# Designing a minibinder for UNC119A

The binder covers a largely hydrophobic cavity in protein unc-119 homolog A (UNC119A), along with the edge of a neighbouring β-sheet. It has 66 residues, with a helix lying in the cavity and its first strand paired against the sheet.

Target sequence: MIDFTRFKIRDMETGTVLFEITKPPTPGDKKHCDPNAGRFVRYQFTPAFLQLRQVGATVEFTVGDNPINNFRMIERHYFRNQLLKSFDFEFGFCMPSSKNTCEHIYEFPALSEEIMREMILHPYETQSDSFYFVDNKLVMHNKADYSYSGGP

Starting binder sequence: QDPEDSPAVILGHIMSFWFPFLRALAAQYDPRDYELRVRLVPDDDGRARLRAFIESDGELIEIFRQ

The two are predicted to dock like this:
Amino acid sequence: MIDFTRFKIRDMETGTVLFEITKPPTPGDKKHCDPNAGRFVRYQFTPAFLQLRQVGATVEFTVGDNPINNFRMIERHYFRNQLLKSFDFEFGFCMPSSKNTCEHIYEFPALSEEIMREMILHPYETQSDSFYFVDNKLVMHNKADYSYSGGP
Amino acid sequence: QDPEDSPAVILGHIMSFWFPFLRALAAQYDPRDYELRVRLVPDDDGRARLRAFIESDGELIEIFRQ
């Protein structure tokens, strides 16, 4: 099992850490949870995040007692039903009982002003589907939508 | 450069690694039929602050604040 425990985003142009999140302490007694609930997430970003040029994303994760031969995530992003980008992110073999940190540097090309403006003006019309696979078996699917207008 | 490689899309992709953890955190509040909501709020020093909520039955309950 892979468990993501920390991630950090920094603006590579300024060196500024934009945010850093460490997994909170393990929850205590678990309340009842519908296994199908919480499969949708709504993200609210501000327009300032559309101006970033180069971002370093650090991910920390742990692997349980059993090896994972292949861990893979496929994600598709849409604006107004037009596919914008597909991600196929493959971690490959995960050594059991390990803690791993890696950093990916993402280049953010300049968006056309028209696309950027349309995304800001149409909150929640940017959408994604994410599919997570462990050893080629689908283990989770979530959907998201996004605002870049900063409110509410 | 690919014009579809927007900061918006990449940020959303990066945040998706938190999703399984956000569901585990929400379970502490005994929700049944709910949606998750995540806000990235800038502060005065240029750092973004992450806040997470459960939305259920028209109520918005904060479950995480950085």
């Amino acid at each position: 099992m892979i468990d993501f425990t920390r991630f950090k985003i920094r603006d590579m142009e300024t060196g500024t850490v934009l945010f850093e999140i460490t997994k909170p302490p393990t929850p205590g007694d678990k309340k009842h949870c519908d296994p199908n609930a919480g499969r949708f997430v709504r993200y609210q970003f501000t327009p300032a995040f559309l101006q970033l040029r180069q971002v370093g994303a650090t991910v920390e994760f742990t692997v349980g007692d059993n090896p994972i031969n292949n861990f893979r995530m496929i994600e598709r992003h849409y604006f107004r039903n037009q596919l914008l980008k597909s991600f196929d992110f493959e971690f490959g073999f995960c050594m059991p009982s390990s803690k791993n940190t890696c950093e990916h540097i993402y280049e953010f090309p300049a968006l056309s002003e028209e696309i950027m403006r349309e995304m800001i003006l149409h909150p929640y019309e940017t959408q994604s589907d994410s599919f997570y696979f462990v050893d080629n078996k689908l283990v989770m699917h979530n959907k998201a939508d996004y605002s870049y207008s900063g409110g509410p | 450069q690919d014009p579809e490689d927007s900061p918006a899309v990449i940020l959303g992709h990066i945040m998706s690694f938190w999703f399984p953890f956000l569901r585990a955190l929400a379970a502490q509040y005994d929700p049944r039929d709910y949606e998750l909501r995540v806000r990235l709020v800038p502060d005065d020093d240029g750092r973004a602050r992450l806040r997470a909520f459960i939305e259920s039955d028209g109520e918005l309950i904060e479950i995480f604040r950085q």

All structures and binding changes here are computed predictions, not laboratory measurements. Each variant mutates the binder and is compared with the working design, the best one so far.

## 1. I14D

Ile14, in the binder's helix, rests against target Ile9, Ala57 and Tyr106. Is I14D better, worse or the same for binding?

Far worse, by prediction, with no reliable placement of the binder. Burying a carboxylate among hydrophobic side chains is probably too costly.

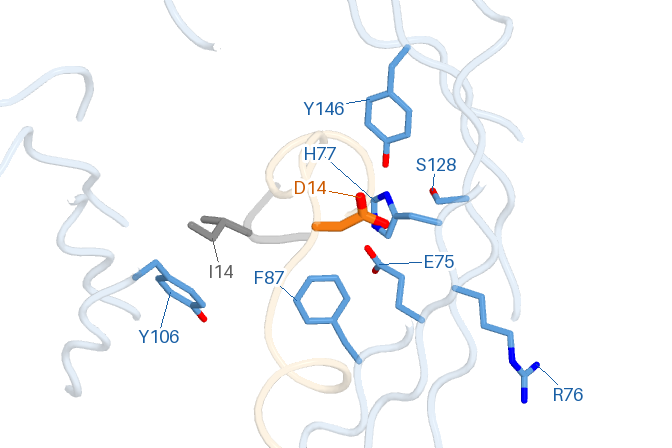
I14D laid onto the earlier pose, with the old side chain gray, the new one orange and target residues, including Glu75, Phe87 and Tyr106, blue. Only one of the repeated predictions is pictured each time, with dashes for its possible hydrogen bonds; the text follows the consensus of the predictions, so the two can differ.

## 2. A8V and R37D

Helix residue Ala8 touches target Met119 and Tyr148, while the binder's Arg37, on the first strand, lies beside target Arg42. Does A8V with R37D bind more tightly or more loosely?

More loosely, the model predicts, and the pose is uncertain. Valine may crowd alanine's space, but neither mutation is tested separately.

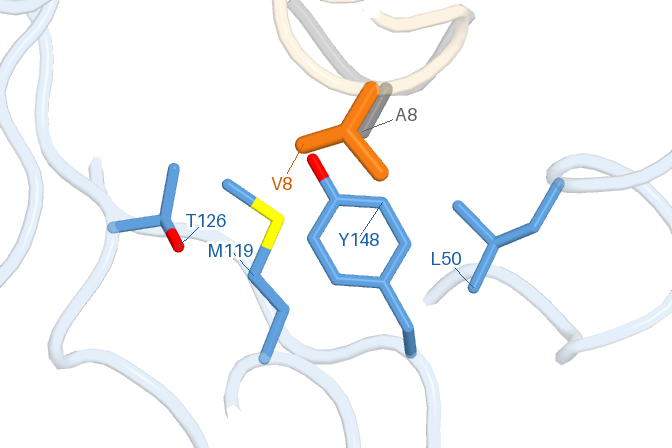
A8V with target Leu50, Met119 and Tyr148.

## 3. P42L

Pro42, on the binder's first strand, has no consistent target contact. Does P42L weaken or strengthen binding?

It greatly strengthens predicted binding and joins the working design. Leu42 nestles against target Ala48, Phe49 and Leu52, and its backbone hydrogen-bonds to Thr46. Leucine probably both covers this hydrophobic patch and extends the strand pairing, since it has the backbone NH that proline lacks.

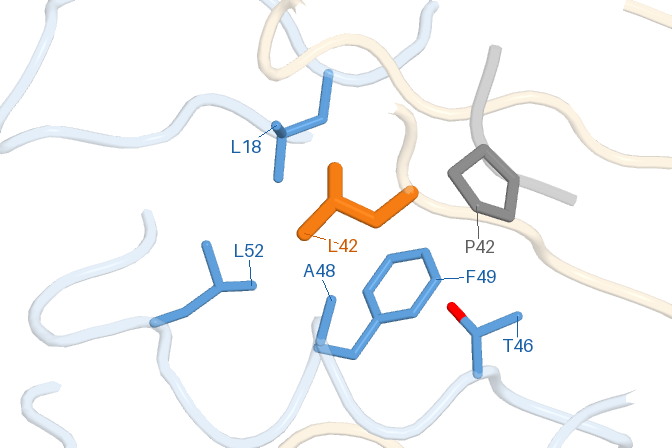
P42L with target Thr46, Ala48, Phe49 and Leu52.

## 4. L42M

The binder's Leu42 now covers that patch. Is L42M better, worse or the same?

About the same in the prediction, so leucine stays. Methionine keeps the same contacts, suggesting that a flexible hydrophobic side chain of similar size serves equally well.

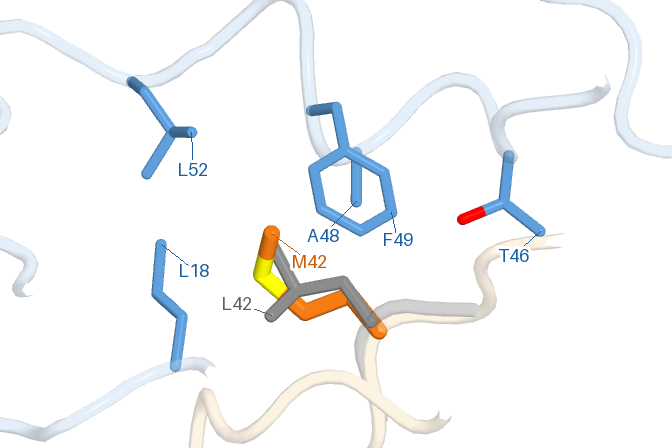
L42M with target Thr46, Ala48, Phe49 and Leu52.

## 5. R23P and L40Q

Helix residue Arg23 hydrogen-bonds to the target's backbone at Asp34, Pro35 and Ala37. On the binder's first strand, Leu40 touches target Phe19, Phe45 and Phe49. Is the R23P, L40Q variant tighter or looser?

It is predicted to be far looser, without a dependable pose. Proline could disrupt the helix, and polar glutamine suits an aromatic patch poorly; either might be responsible.

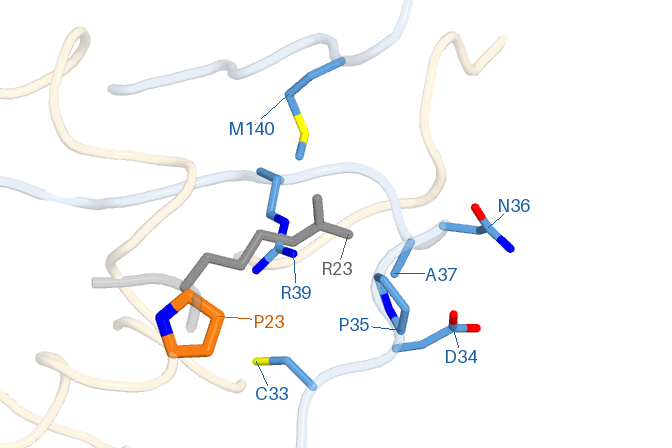
R23P with target Asp34, Pro35, Ala37 and Met140.

## 6. L42W

The binder's Leu42 combines hydrophobic packing with a backbone bond to target Thr46. Does L42W weaken or strengthen binding?

It sharply weakens computed binding. Tryptophan keeps the patch and reaches target Leu18, but the Thr46 bond disappears. Its bulk probably pushes the strand out of position.

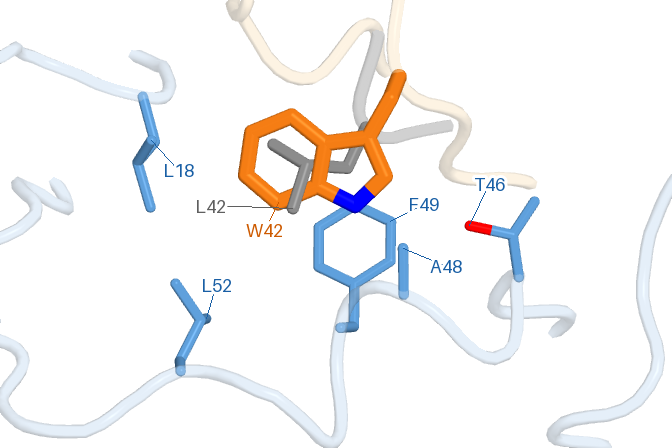
L42W with target Leu18, Thr46, Phe49 and Leu52.

## 7. L50V

Leu50, on the binder's second strand, leans on target Phe19. Is L50V better, worse or the same?

Better, by prediction, and it is carried forward with P42L. Valine still touches target Phe19, while the helix gains contacts with target Phe4, Phe108 and Pro109 and loses others. Valine's smaller size and preference for strands may help the binder settle, though the local contact does not explain the gain.

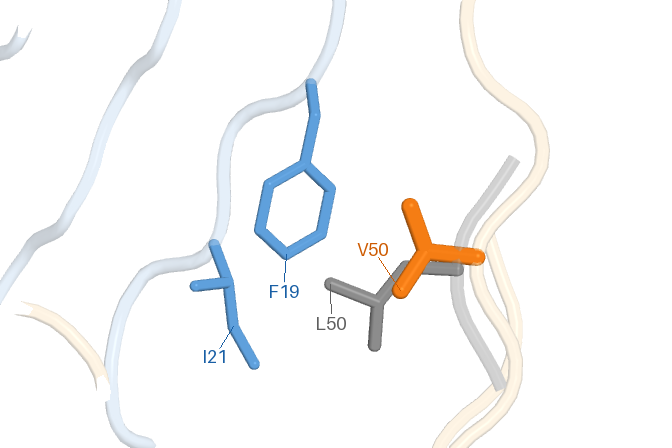
L50V with target Phe19 and Ile21.

## 8. F19H

The binder's own Phe19, in the helix, meets target Arg39, Val41, Met140 and Asn142. Does F19H make it a tighter or looser binder?

Neither: predicted affinity roughly matches the working design, which stays unchanged. Histidine hydrogen-bonds to the backbone of target Gly38 and Arg39, while binder Tyr34 loses its backbone bond to Gly38. The gains and losses may cancel.

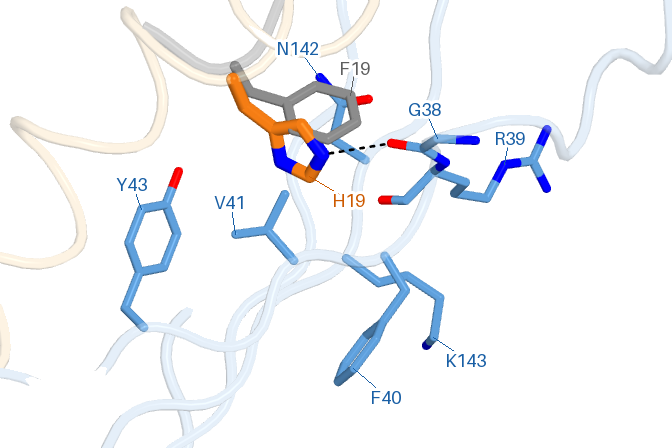
F19H with target Gly38, Arg39, Val41 and Asn142.

## 9. R37I and R39L

On the binder's first strand, Arg37 lies against target Arg42, and Arg39 against target Gln44. Do R37I and R39L together weaken or strengthen binding?

They weaken modelled binding. Leu39 retains the Gln44 contact, but Ile37 only grazes the target. Long polar side chains may suit this polar face better, although the two effects cannot be separated.

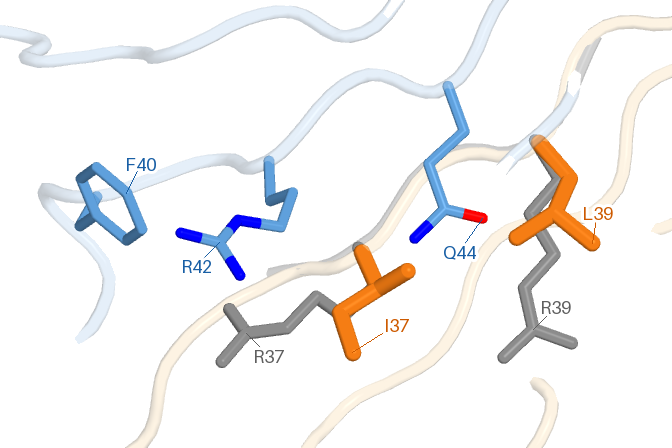
R37I and R39L with target Phe40, Arg42 and Gln44.

## 10. M15L

Met15, in the binder's helix, sits against target Tyr43 and Phe45. Is M15L better, worse or the same?

The prediction is worse. Leucine touches both rings too, so the cause is unclear. Its branched shape may nudge the helix, as binder Ile14 trades target Phe108 for Phe7.

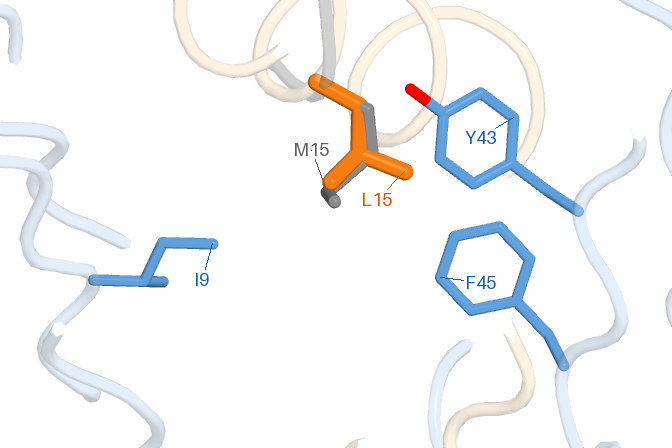
M15L with target Ile9, Tyr43 and Phe45.

## 11. S16F and L42Y

Helix residue Ser16 touches target Met73 and hydrogen-bonds to Glu75, while binder Leu42 covers the patch around target Phe49. Is the S16F, L42Y variant tighter or looser?

Much looser, as modelled, and the pose shifts. Phe16 presses against target Met73, Glu75, Ser130 and Tyr132 but loses the Glu75 bond. Tyr42 reaches target Leu18 and keeps the Thr46 bond. Either ring could be too bulky for its site.

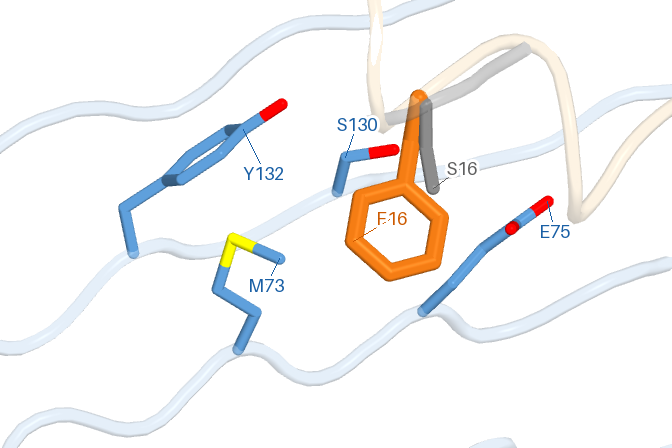
S16F with target Met73, Glu75, Ser130 and Tyr132.

## 12. L22M and V50G

Helix residue Leu22 just brushes target Val41, and binder Val50 rests on target Phe19. Do L22M and V50G weaken or strengthen binding?

They greatly weaken expected binding. Met22 finds no lasting contact, and Gly50 scarcely reaches Phe19. Glycine plausibly leaves a gap and destabilizes the strand, but L22M may contribute.

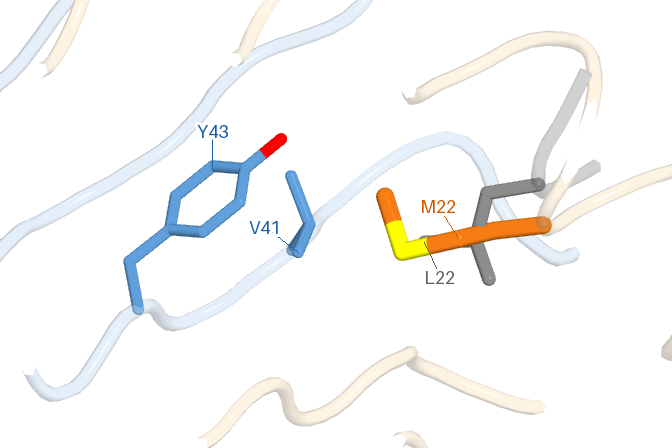
L22M with target Val41 and Tyr43.

## 13. Q1M and L11F

Gln1, at the binder's tip, skims target Pro109; helix residue Leu11 sits among target Phe45, Phe49 and Phe108. Is Q1M with L11F better, worse or the same?

Far worse, the model predicts. Yet Met1 now lies along target Pro109 through Leu111, and Phe11 adds target Ile9 and Leu52. More contact need not mean a better fit: the ring may overfill the cavity, though its effect is not isolated.

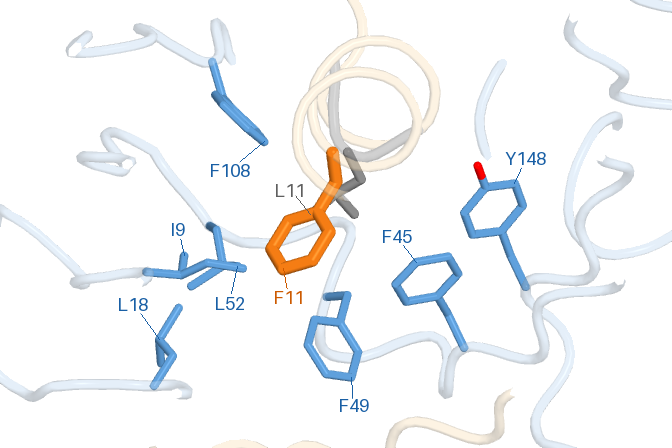
L11F with target Ile9, Phe45, Phe49 and Phe108.

## 14. L36D

Leu36, on the binder's first strand, pairs through its backbone with target Phe40 and Arg42 and covers Val41. Is the L36D variant tighter or looser?

Far looser by prediction, with no trustworthy pose. Aspartate is a poor strand former and would put a charge against valine, probably undermining the pairing.

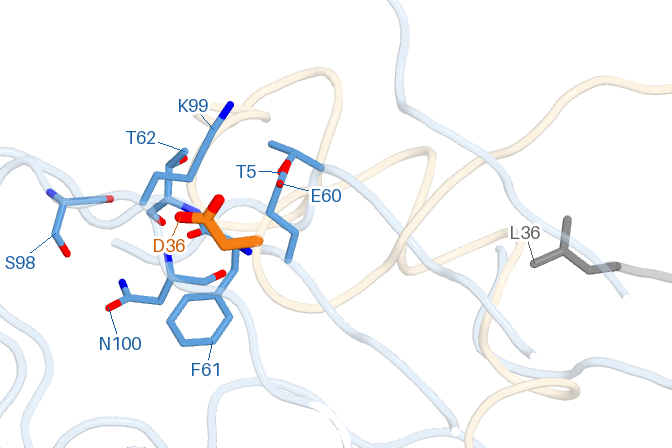
L36D laid onto the earlier pose, with target Thr5, Glu60, Thr62 and Lys99.

## 15. L40D

Further along that strand, Leu40 makes backbone bonds with target Gln44 and Thr46 and touches Phe45 and Phe49. Does L40D weaken or strengthen binding?

It severely weakens predicted binding, and the binder's position is unresolved. The aromatic patch likely needs a hydrophobic partner, which also fits the variant containing L40Q.

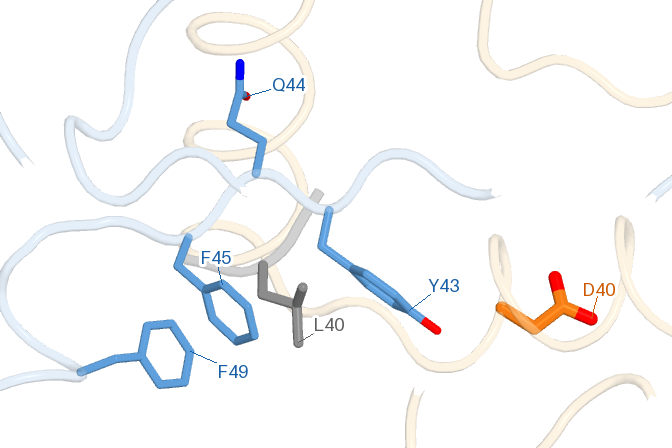
L40D laid onto the earlier pose, with target Gln44, Phe45 and Phe49.

## 16. W18A and F19H

In the binder's helix, Trp18 touches target Phe7, Phe19, Ile21 and Tyr43, and its neighbour Phe19 meets target Arg39, Val41, Met140 and Asn142. Is W18A with F19H better, worse or the same?

Better, by prediction, and both enter the working design. Ala18 still touches target Phe7 and Phe19, and His19 bonds to the backbone of target Gly38 and Arg39. Since F19H alone changes little, the gain points to W18A, at least alongside histidine. Removing the large ring may let the helix seat more closely, as binder Phe21 now reaches target Phe7 and binder Leu22 settles on target Val41.

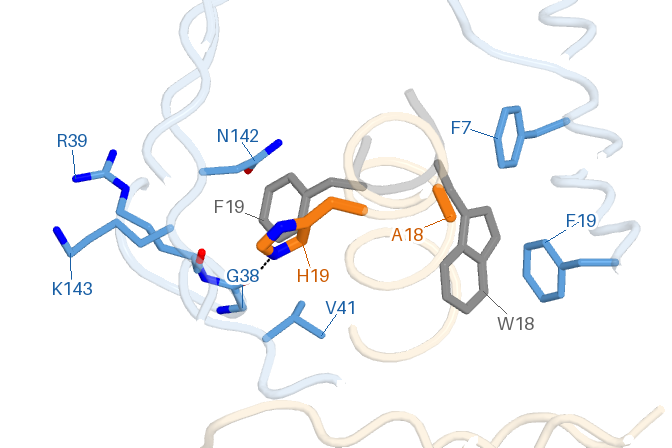
W18A and F19H with target Phe7, Phe19, Gly38, Arg39 and Val41.

## What this target wants from a binder

The best design carries W18A, F19H, P42L and L50V. Its interface is modelled with confidence, and it is predicted to bind far better than the start.

Final binder sequence: QDPEDSPAVILGHIMSFAHPFLRALAAQYDPRDYELRVRLVLDDDGRARVRAFIESDGELIEIFRQ

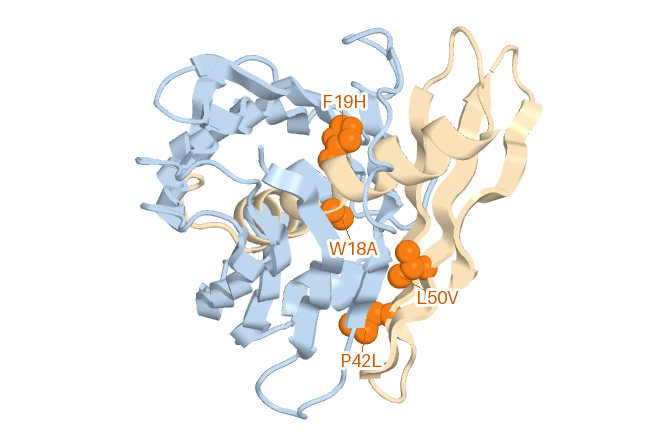
The final complex, with the target pale blue, the binder pale orange and side chains that differ from the start as orange spheres.

In the binder's helix, the predictions favor well-fitted hydrophobic residues: isoleucine at 14, methionine over leucine at 15, and alanine at 18 when paired with histidine at 19. Double mutations suggest, less firmly, keeping Ala8, Leu11 and the hydrogen-bonding Ser16 and Arg23.

Along the binder's first strand, they favor backbone pairing through to target Thr46, with leucine at 36 and 40, leucine or methionine at 42, and the arginine pair at 37 and 39. On the second strand, compact valine is preferred at 50.

The predictions argue against aspartate at 14, 36 or 40 and against proline or tryptophan at 42. More tentatively, they also disfavor proline at 23, glycine at 50 and added aromatic bulk at 11 or 16.